Minibinder variants against a DUF192 domain-containing protein

The target is a DUF192 domain-containing protein from Gilvimarinus, possibly a single domain of it.

Target sequence: MKCLQASWQRGGNRVAHSRLMYADTYWLRLRGLLARPAPGAAEALCIEPCSSVHMFFMRYALDIVYLDRAGAIIKIASHLQPWRLSQCWGAHRVLEFRAGEVASLGLQVGDVCVDGG

Starting binder sequence: DEEEFVEYVREVFEEFAEELRKKFGYEVEIEETEDGIGVYISGLLVAVYAIEKKRPLYINGLIHLIEDPEKREKVNEEIRKIFLKYKKKIEEKQ

Computed backbone of the complex, before any changes:
């Protein structure tokens, strides 16, 4: 699984940093399995292409961030609870953070993810 | 009685899984927890029964297995139609 450092930009300024763990087909199959641990501080599972999330069989909530093809946040589903669904028309990439981490990083709609920097 | 109904749902989901294996040759697994029963094609969730909600749901889990959108939509519709047959069986016993 590929891991990249990413910076979050707002108006040309870096406002946060995170580590993205890009899911491949193997990890996507593991996502369907129960009892996976939540991501750590400033970490996200990155799923691409993706525009929806289900929380079936999860035992904890997640913060879900939807990105368009340019890497801009277009929707945040904060504290998405087990057994719920979420989707975002227009999303190309999904980031799964532990619940509350989006607030800890100070991320908001319009922030742009820049991989590698 | 609730446990008996959940066992019935498991049996119906096994029938659904077997039809998928026979018709498409898919690798199909069923997982059950205290919260629900899920059907997975190659590790991607395609159907779920949520015990608390008492509701069978179809999930389009194939987006990451079939890259061609036209083929994906066609296969997804076929599987969804098959699922609806089994969903009816479950709902009629409720």
């Amino acid at each position: 699984m590929k891991c990249l450092q990413a910076s979050w930009q707002r108006g040309g300024n870096r406002v946060a940093h995170s580590r993205l763990m890009y899911a491949d087909t193997y990890w996507l199959r593991l996502r369907g399995l129960l009892a996976r641990p939540a991501p750590g501080a400033a970490e996200a599972l990155c799923i691409e292409p993706c525009s929806s999330v289900h929380m079936f069989f999860m035992r904890y909530a997640l913060d879900i961030v939807y990105l368009d093809r340019a890497g801009a946040i277009i929707k945040i589903a904060s504290h998405l609870q087990p057994w719920r669904l979420s989707q975002c028309w227009g999303a190309h990439r999904v980031l799964e953070f532990r619940a509350g981490e989006v607030a800890s990083l100070g991320l908001q709609v319009g922030d742009v993810c820049v991989d590698g920097g | 009685d609730e446990e008996e109904f959940v066992e019935y749902v498991r049996e119906v989901f096994e029938e659904f899984a077997e039809e998928l294996r026979k018709k498409f040759g898919y690798e199909v697994e069923i997982e059950e927890t205290e919260d629900g029963i899920g059907v997975y094609i190659s590790g991607l969730l395609v159907a779920v029964y949520a015990i608390e909600k008492k509701r069978p749901l179809y999930i389009n889990g194939l987006i990451h297995l079939i890259e061609d959108p036209e083929k994906r939509e066609k296969v997804n519709e076929e599987i969804r139609k098959i699922f609806l047959k089994y969903k009816k069986k479950i709902e009629e016993k409720q």

Nothing here is measured in a laboratory: the structures and the effect of each mutation are computed predictions.

Bearing the p.Gly38Ala substitution, the binder is predicted to bind the target less strongly. Gly38, in the binder's second strand, only grazes target Phe57. With alanine there, the complex cannot be modelled reliably, so crowding by the added methyl group is only a possible explanation. The starting design remains the parent, the best design so far and the basis of the next candidate.

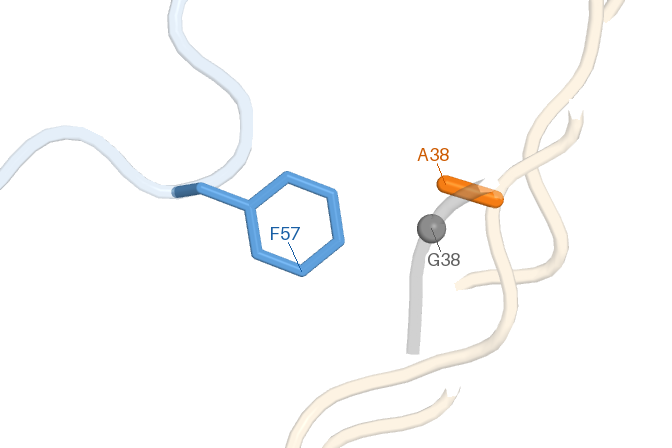
Binder p.Gly38Ala beside target Phe57, with the old side chain in gray, the new one in orange and the target in blue. Each close-up shows one of several predicted models, with close polar atoms joined by dashes; the text goes by what most predictions agree on, which may be fewer bonds.

The loop mutation p.Asp35Arg in the binder strengthens predicted binding. Both the old aspartate and the new arginine lie against target Trp83. Arginine plausibly suits this partner better, since its long chain and flat, positive guanidinium group can interact favorably with an electron-rich indole ring. This candidate becomes the parent.

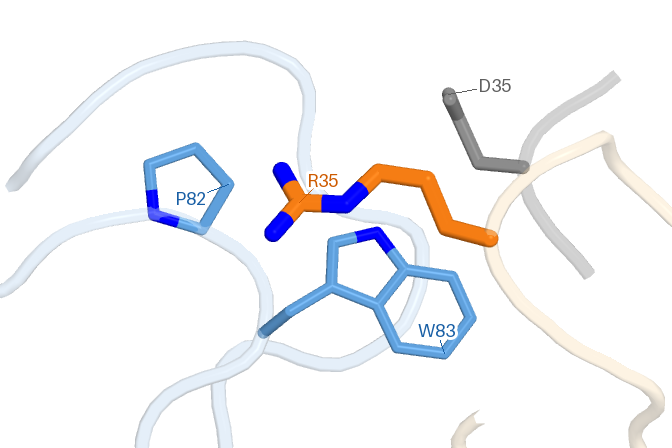
Binder p.Asp35Arg with target Pro82 and Trp83.

For p.Glu31Asn, the prediction is that binding stays about level. Glu31, in the binder's first strand, brushes target Leu33 and Phe57, and the shorter, neutral asparagine keeps only the faint contact with Phe57. Neither polar side chain seems to contribute much to this nonpolar patch. The parent keeps Glu31.

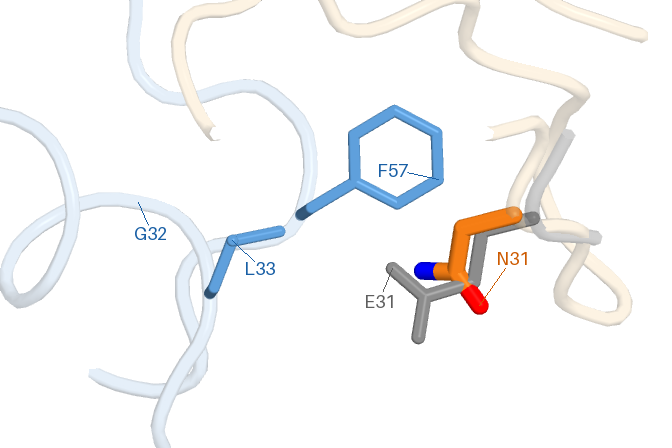
Binder p.Glu31Asn with target Gly32, Leu33 and Phe57.

Carrying p.Gly36Met, the binder is expected to bind far less strongly. Gly36 sits in the binder's second strand, in marginal contact with target Phe57 and Trp83, and the methionine variant has no dependable placement. A long side chain may not fit beside these rings, or the backbone may need glycine's flexibility as it leaves the loop. The mutation is dropped.

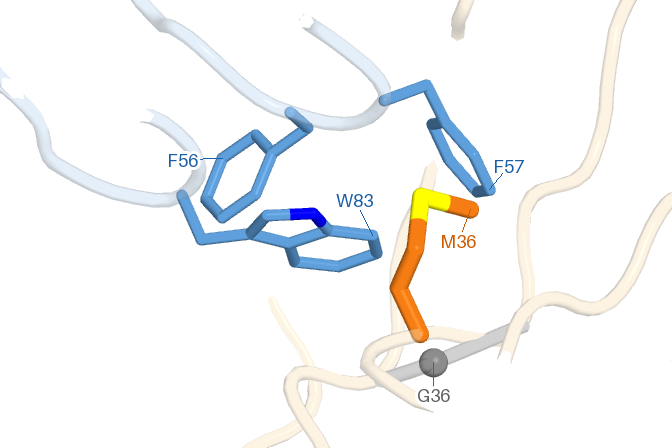
Binder p.Gly36Met laid onto the parent's pose, with target Phe56, Phe57 and Trp83.

The double mutation p.Arg35Gln/p.Ile37Leu weakens predicted binding. In the parent, loop residue Arg35 rests on target Trp83, while Ile37 in the second strand just reaches target Phe57. The candidate gives no trustworthy complex for comparison. Losing the positive charge beside the indole could matter, as could the change of branching in the strand, but the two cannot be separated. Neither is kept.

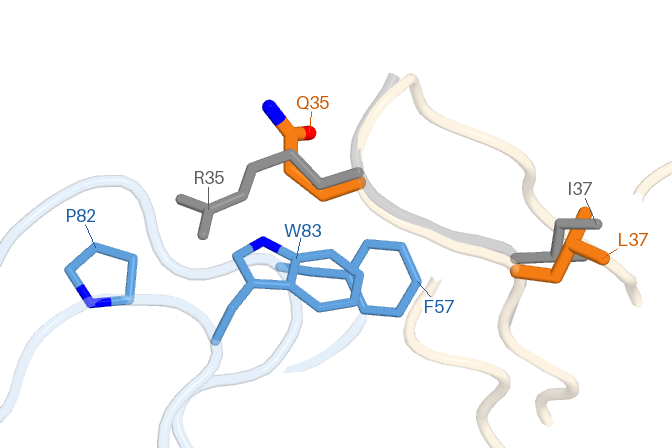
Binder p.Arg35Gln/p.Ile37Leu with target Phe57, Pro82 and Trp83.

The call for p.Tyr40Phe is that predicted binding goes up. Tyr40, in the binder's second strand, hydrogen-bonds to the backbone of target Gly32 and lies against Gly32, Leu33 and Phe57. Phenylalanine gives up the hydrogen bond and retains the packing with Phe57, so the contacts alone do not explain the gain. Perhaps stripping water from the tyrosine hydroxyl costs more than its bond repays. Phe40 joins Arg35 in the new parent.

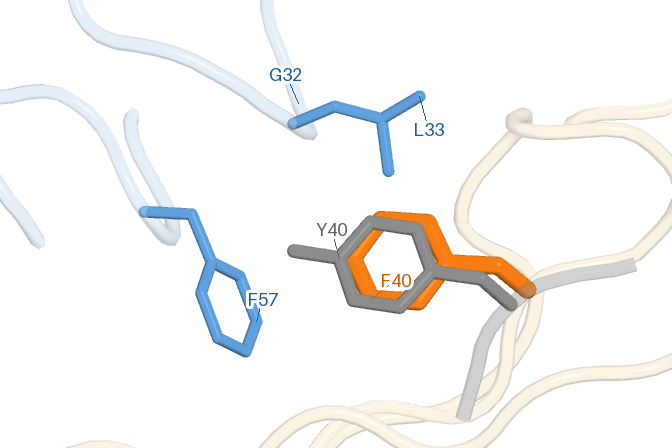
Binder p.Tyr40Phe with target Gly32, Leu33 and Phe57.

With p.Thr33Tyr/p.Leu65Lys, the binder is predicted to bind much less strongly. Thr33 in its first strand sits against target Phe57, and Leu65 in its second helix lightly touches target Thr25 and Arg29. The candidate's bound arrangement is uncertain. Tyrosine may be too bulky, and lysine would bring a positive charge near the target's arginine, but either mutation could be responsible. The parent stands.

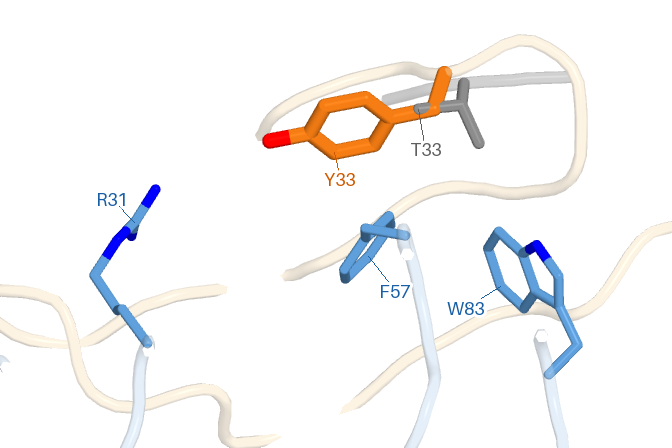
Binder p.Thr33Tyr with target Arg31, Phe57 and Trp83.

The first-strand mutation p.Thr33Ile greatly weakens predicted binding. Where the parent's threonine meets target Phe57, isoleucine leaves no reliable model of the contact. It keeps threonine's branching but is larger and lacks the hydroxyl, which suggests that size or polarity matters here. An aromatic neighbor does not always call for a greasier side chain. The binder retains Thr33.

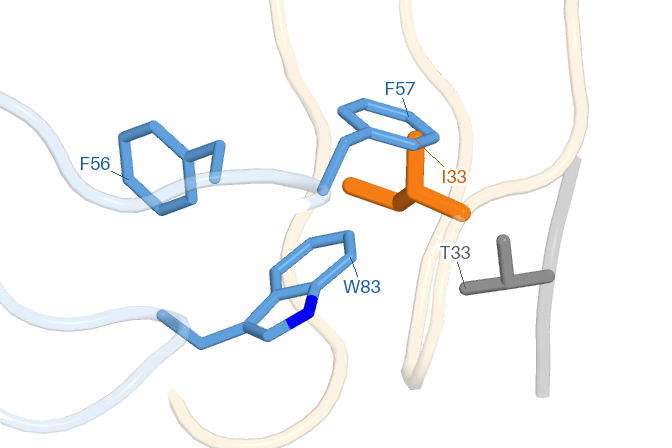
Binder p.Thr33Ile laid onto the parent's pose, with target Phe56, Phe57 and Trp83.

For p.Gly38Ala/p.Ala50Asp, computed binding is sharply down. Binder Ala38 now makes fuller contact with target Phe57 than glycine does. In the binder's third strand, however, the packing of Ala50 against target Trp83 gives way to an aspartate that only skims Phe56 and Trp83. A carboxylate is probably poorly accommodated beside these rings, although p.Gly38Ala is unfavorable alone in an earlier parent and may share the blame. Both are discarded.

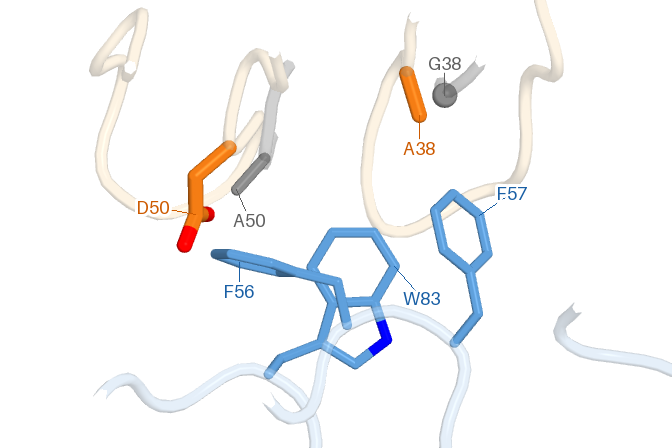
Binder p.Gly38Ala/p.Ala50Asp with target Phe56, Phe57 and Trp83.

Bearing p.Leu45Phe, the binder is modelled as binding less strongly. Leu45, in its third strand, nestles against target His54, Phe56 and Phe57. Phenylalanine meets the same residues, so no lost partner accounts for the decline. Leucine's smaller, branched side chain may simply fit among the rings better than another rigid ring does. The parent keeps Leu45.

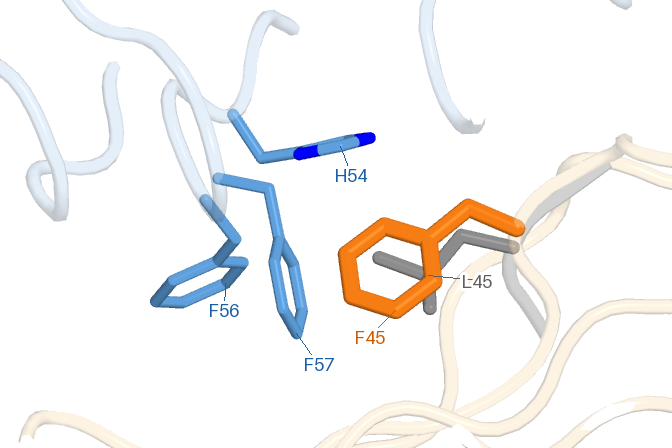
Binder p.Leu45Phe with target His54, Phe56 and Phe57.

The paired loop mutations p.Arg35Asp/p.Ser42Lys weaken predicted binding. Binder Asp35 still touches target Trp83 and removes a like-charge pairing with target Arg84. Binder Lys42 preserves serine's hydrogen bond to target Arg29, which uses the binder's backbone. The result agrees with the earlier advantage of arginine over aspartate, though a cost from the lysine cannot be excluded. The parent is unchanged.

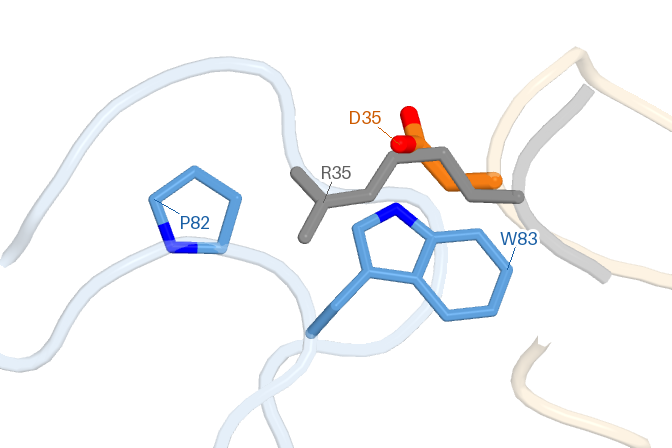
Binder p.Arg35Asp with target Pro82 and Trp83.

The call for p.His64Phe is that predicted binding is essentially flat. His64, in the binder's second helix, leans on target Leu28 and makes a backbone hydrogen bond to target Thr25. The phenylalanine variant keeps the Leu28 contact without that bond. Either ring appears adequate to cover the leucine, and His64 stays in the parent.

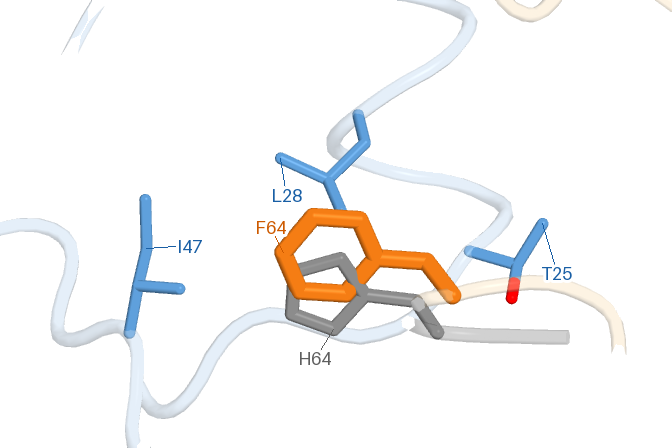
Binder p.His64Phe with target Thr25, Leu28 and Ile47.

Carrying p.Gly38Val, the binder is predicted to bind far less strongly. The parent's glycine makes glancing contact with target Phe57, whereas the valine variant cannot be placed with confidence. Taken with the alanine result, this suggests that the second strand has little room for a side chain here, with greater bulk costing more. Gly38 is retained.

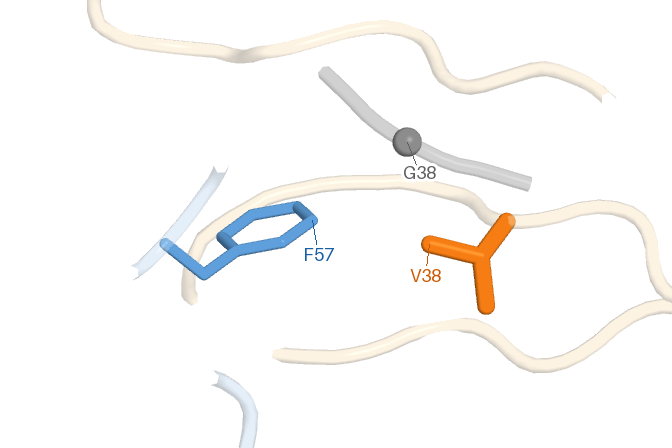
Binder p.Gly38Val with target Phe57.

The loop mutation p.Arg35Leu lowers predicted affinity. Leucine still lies against target Trp83 and no longer places a positive charge near target Arg84. Nonpolar contact alone therefore seems unable to replace what arginine offers, possibly a cation–π attraction to the indole that outweighs the nearby repulsion. The parent keeps Arg35.

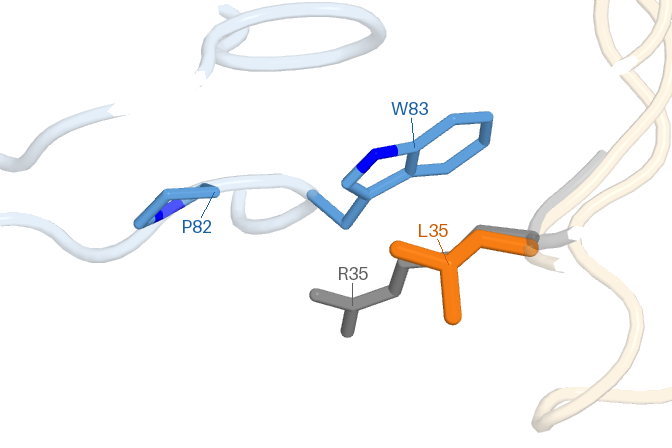
Binder p.Arg35Leu with target Pro82 and Trp83.

For p.Glu31Met, computed binding is about the same. The first-strand glutamate's slight contact with target Phe57 is replaced by methionine packing against target Leu33. Elsewhere, binder His64 gains contact with target Cys50 but loses its backbone hydrogen bond to target Thr25, which binder Leu65 now rests against. These rearrangements bring no clear net benefit, and the mutation is not carried forward.

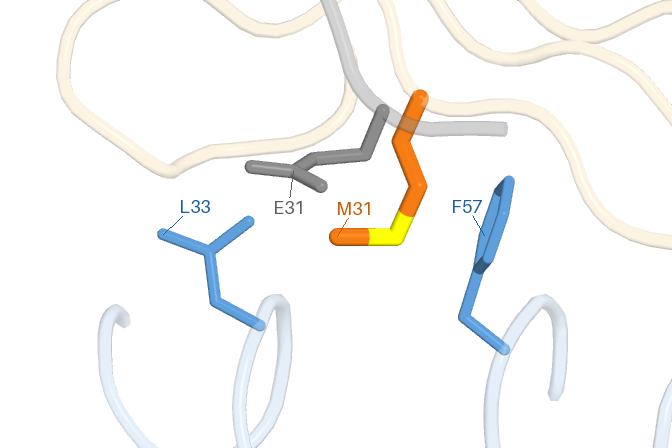
Binder p.Glu31Met with target Leu33 and Phe57.

With p.Glu31Phe/p.Ala50Val, the binder is expected to bind more strongly. In its first strand, Phe31 covers target Leu30 and Leu33, where glutamate only grazes Phe57. In its third, Val50 keeps alanine's contact with target Trp83 and extends to Phe56. Target Leu30 also gains packing from binder Phe40 and a backbone-to-backbone hydrogen bond with binder Gly43. Fuller coverage of nonpolar surface is a likely reason, though neither mutation can be credited alone. Both enter the parent.

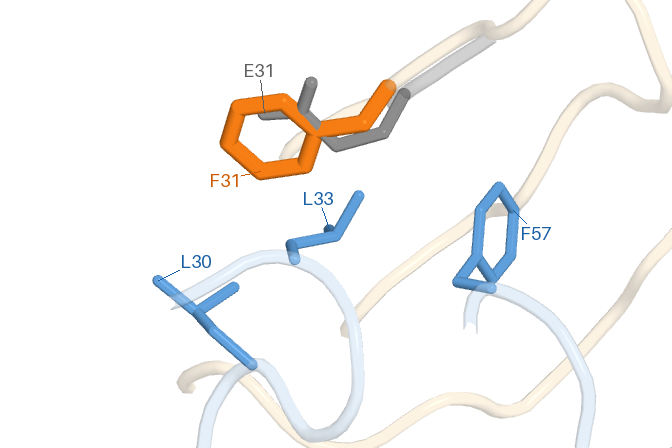
Binder p.Glu31Phe with target Leu30, Leu33 and Phe57.

The second-strand mutation p.Phe40Trp weakens predicted binding. Tryptophan holds on to target Leu33 and Phe57 but loses Leu30. Binder Phe31 likewise leaves Leu30 and picks up Phe57, the hydrogen bond from binder Gly43 disappears, and binder Val50 parts from target Trp83. The larger ring appears to unsettle the fit well beyond its own position. Phe40 stays.

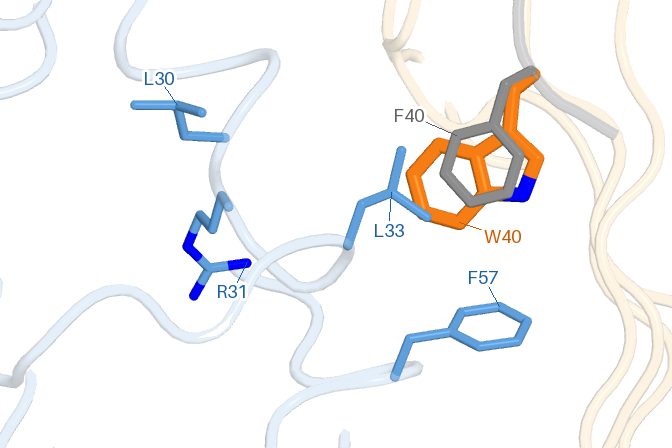
Binder p.Phe40Trp with target Leu30, Arg31, Leu33 and Phe57.

The call for p.Thr33Val is that predicted binding goes down. In the first strand, valine keeps threonine's contact with target Phe57 and adds Trp83, but target Leu30 loses its packing with binder Phe31 and Phe40 and its hydrogen bond with binder Gly43. Because valine is close to threonine in shape, the hydroxyl may help maintain the local geometry, with isoleucine's extra bulk adding to the cost seen earlier. The parent keeps Thr33.

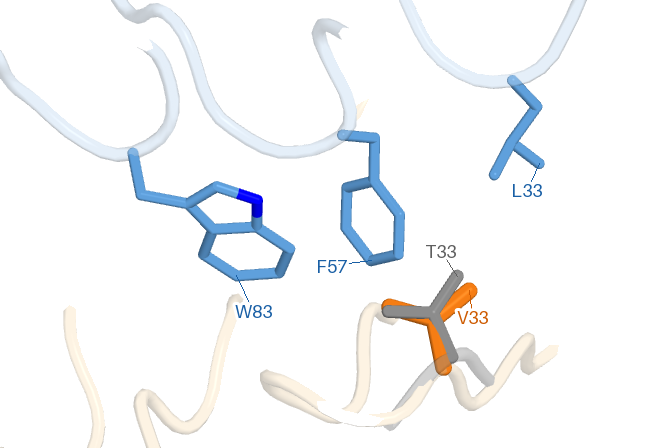
Binder p.Thr33Val with target Leu33, Phe57 and Trp83.

Bearing p.Ile63Arg, the binder is predicted to bind more strongly. Ile63, in its second helix, scarcely reaches target Pro49, whereas arginine hydrogen-bonds to both the backbone and the side chain of target Ser52. Its length and hydrogen-bond donors probably let it use a polar site that isoleucine cannot engage. The mutation is kept.

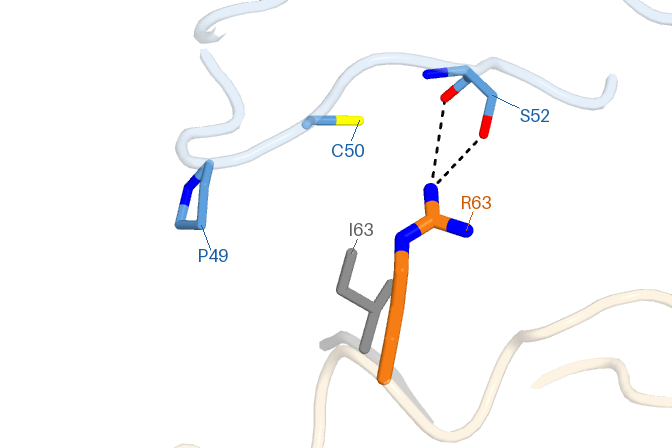
Binder p.Ile63Arg with target Pro49, Cys50 and Ser52.

The best design overall carries p.Glu31Phe/p.Asp35Arg/p.Tyr40Phe/p.Ala50Val/p.Ile63Arg. Its predicted binding is far better than that of the starting design, and its interface is modelled with confidence.

Final binder sequence: DEEEFVEYVREVFEEFAEELRKKFGYEVEIFETERGIGVFISGLLVAVYVIEKKRPLYINGLRHLIEDPEKREKVNEEIRKIFLKYKKKIEEKQ

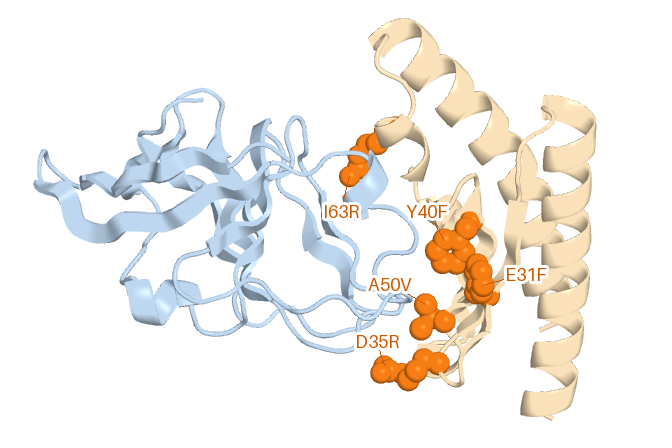
The whole final complex, with the target in pale blue, the binder in pale orange and the side chains that differ from the start as orange spheres.

Against this target, the predictions favor a closely fitted, largely nonpolar face built on the binder's strands. Binder Leu45 meets target His54, Phe56 and Phe57, while binder Val48, Val50, Leu57 and Ile59 gather around target Phe56, with Val50 also reaching Trp83. Binder Phe31 and Phe40 cover target Leu30 and Leu33, though the benefit of Phe31 and Val50 is seen only as a pair. Binder Leu44 and a ring at position 64, either histidine or phenylalanine, lie against target Leu28.

Around this face, the predictions favor arginine at binder position 35, against target Trp83, and at position 63, bonded to target Ser52. The backbone of binder Ser42 and Gly43 supplies hydrogen bonds to target Arg29 and Leu30. Close to target Phe57, small residues are preferred: glycine at binder positions 36 and 38, and threonine at 33.

The predictions disfavor adding side chains at those binder glycines, replacing Thr33 with a nonpolar residue, trading Arg35 for aspartate or leucine, and placing phenylalanine at 45 or tyrosine or tryptophan at 40. Aspartate at 50 is probably also best avoided, although it appears only in a double mutation. Added hydrophobic contact seems to help only where it fits without disturbing the contacts around it.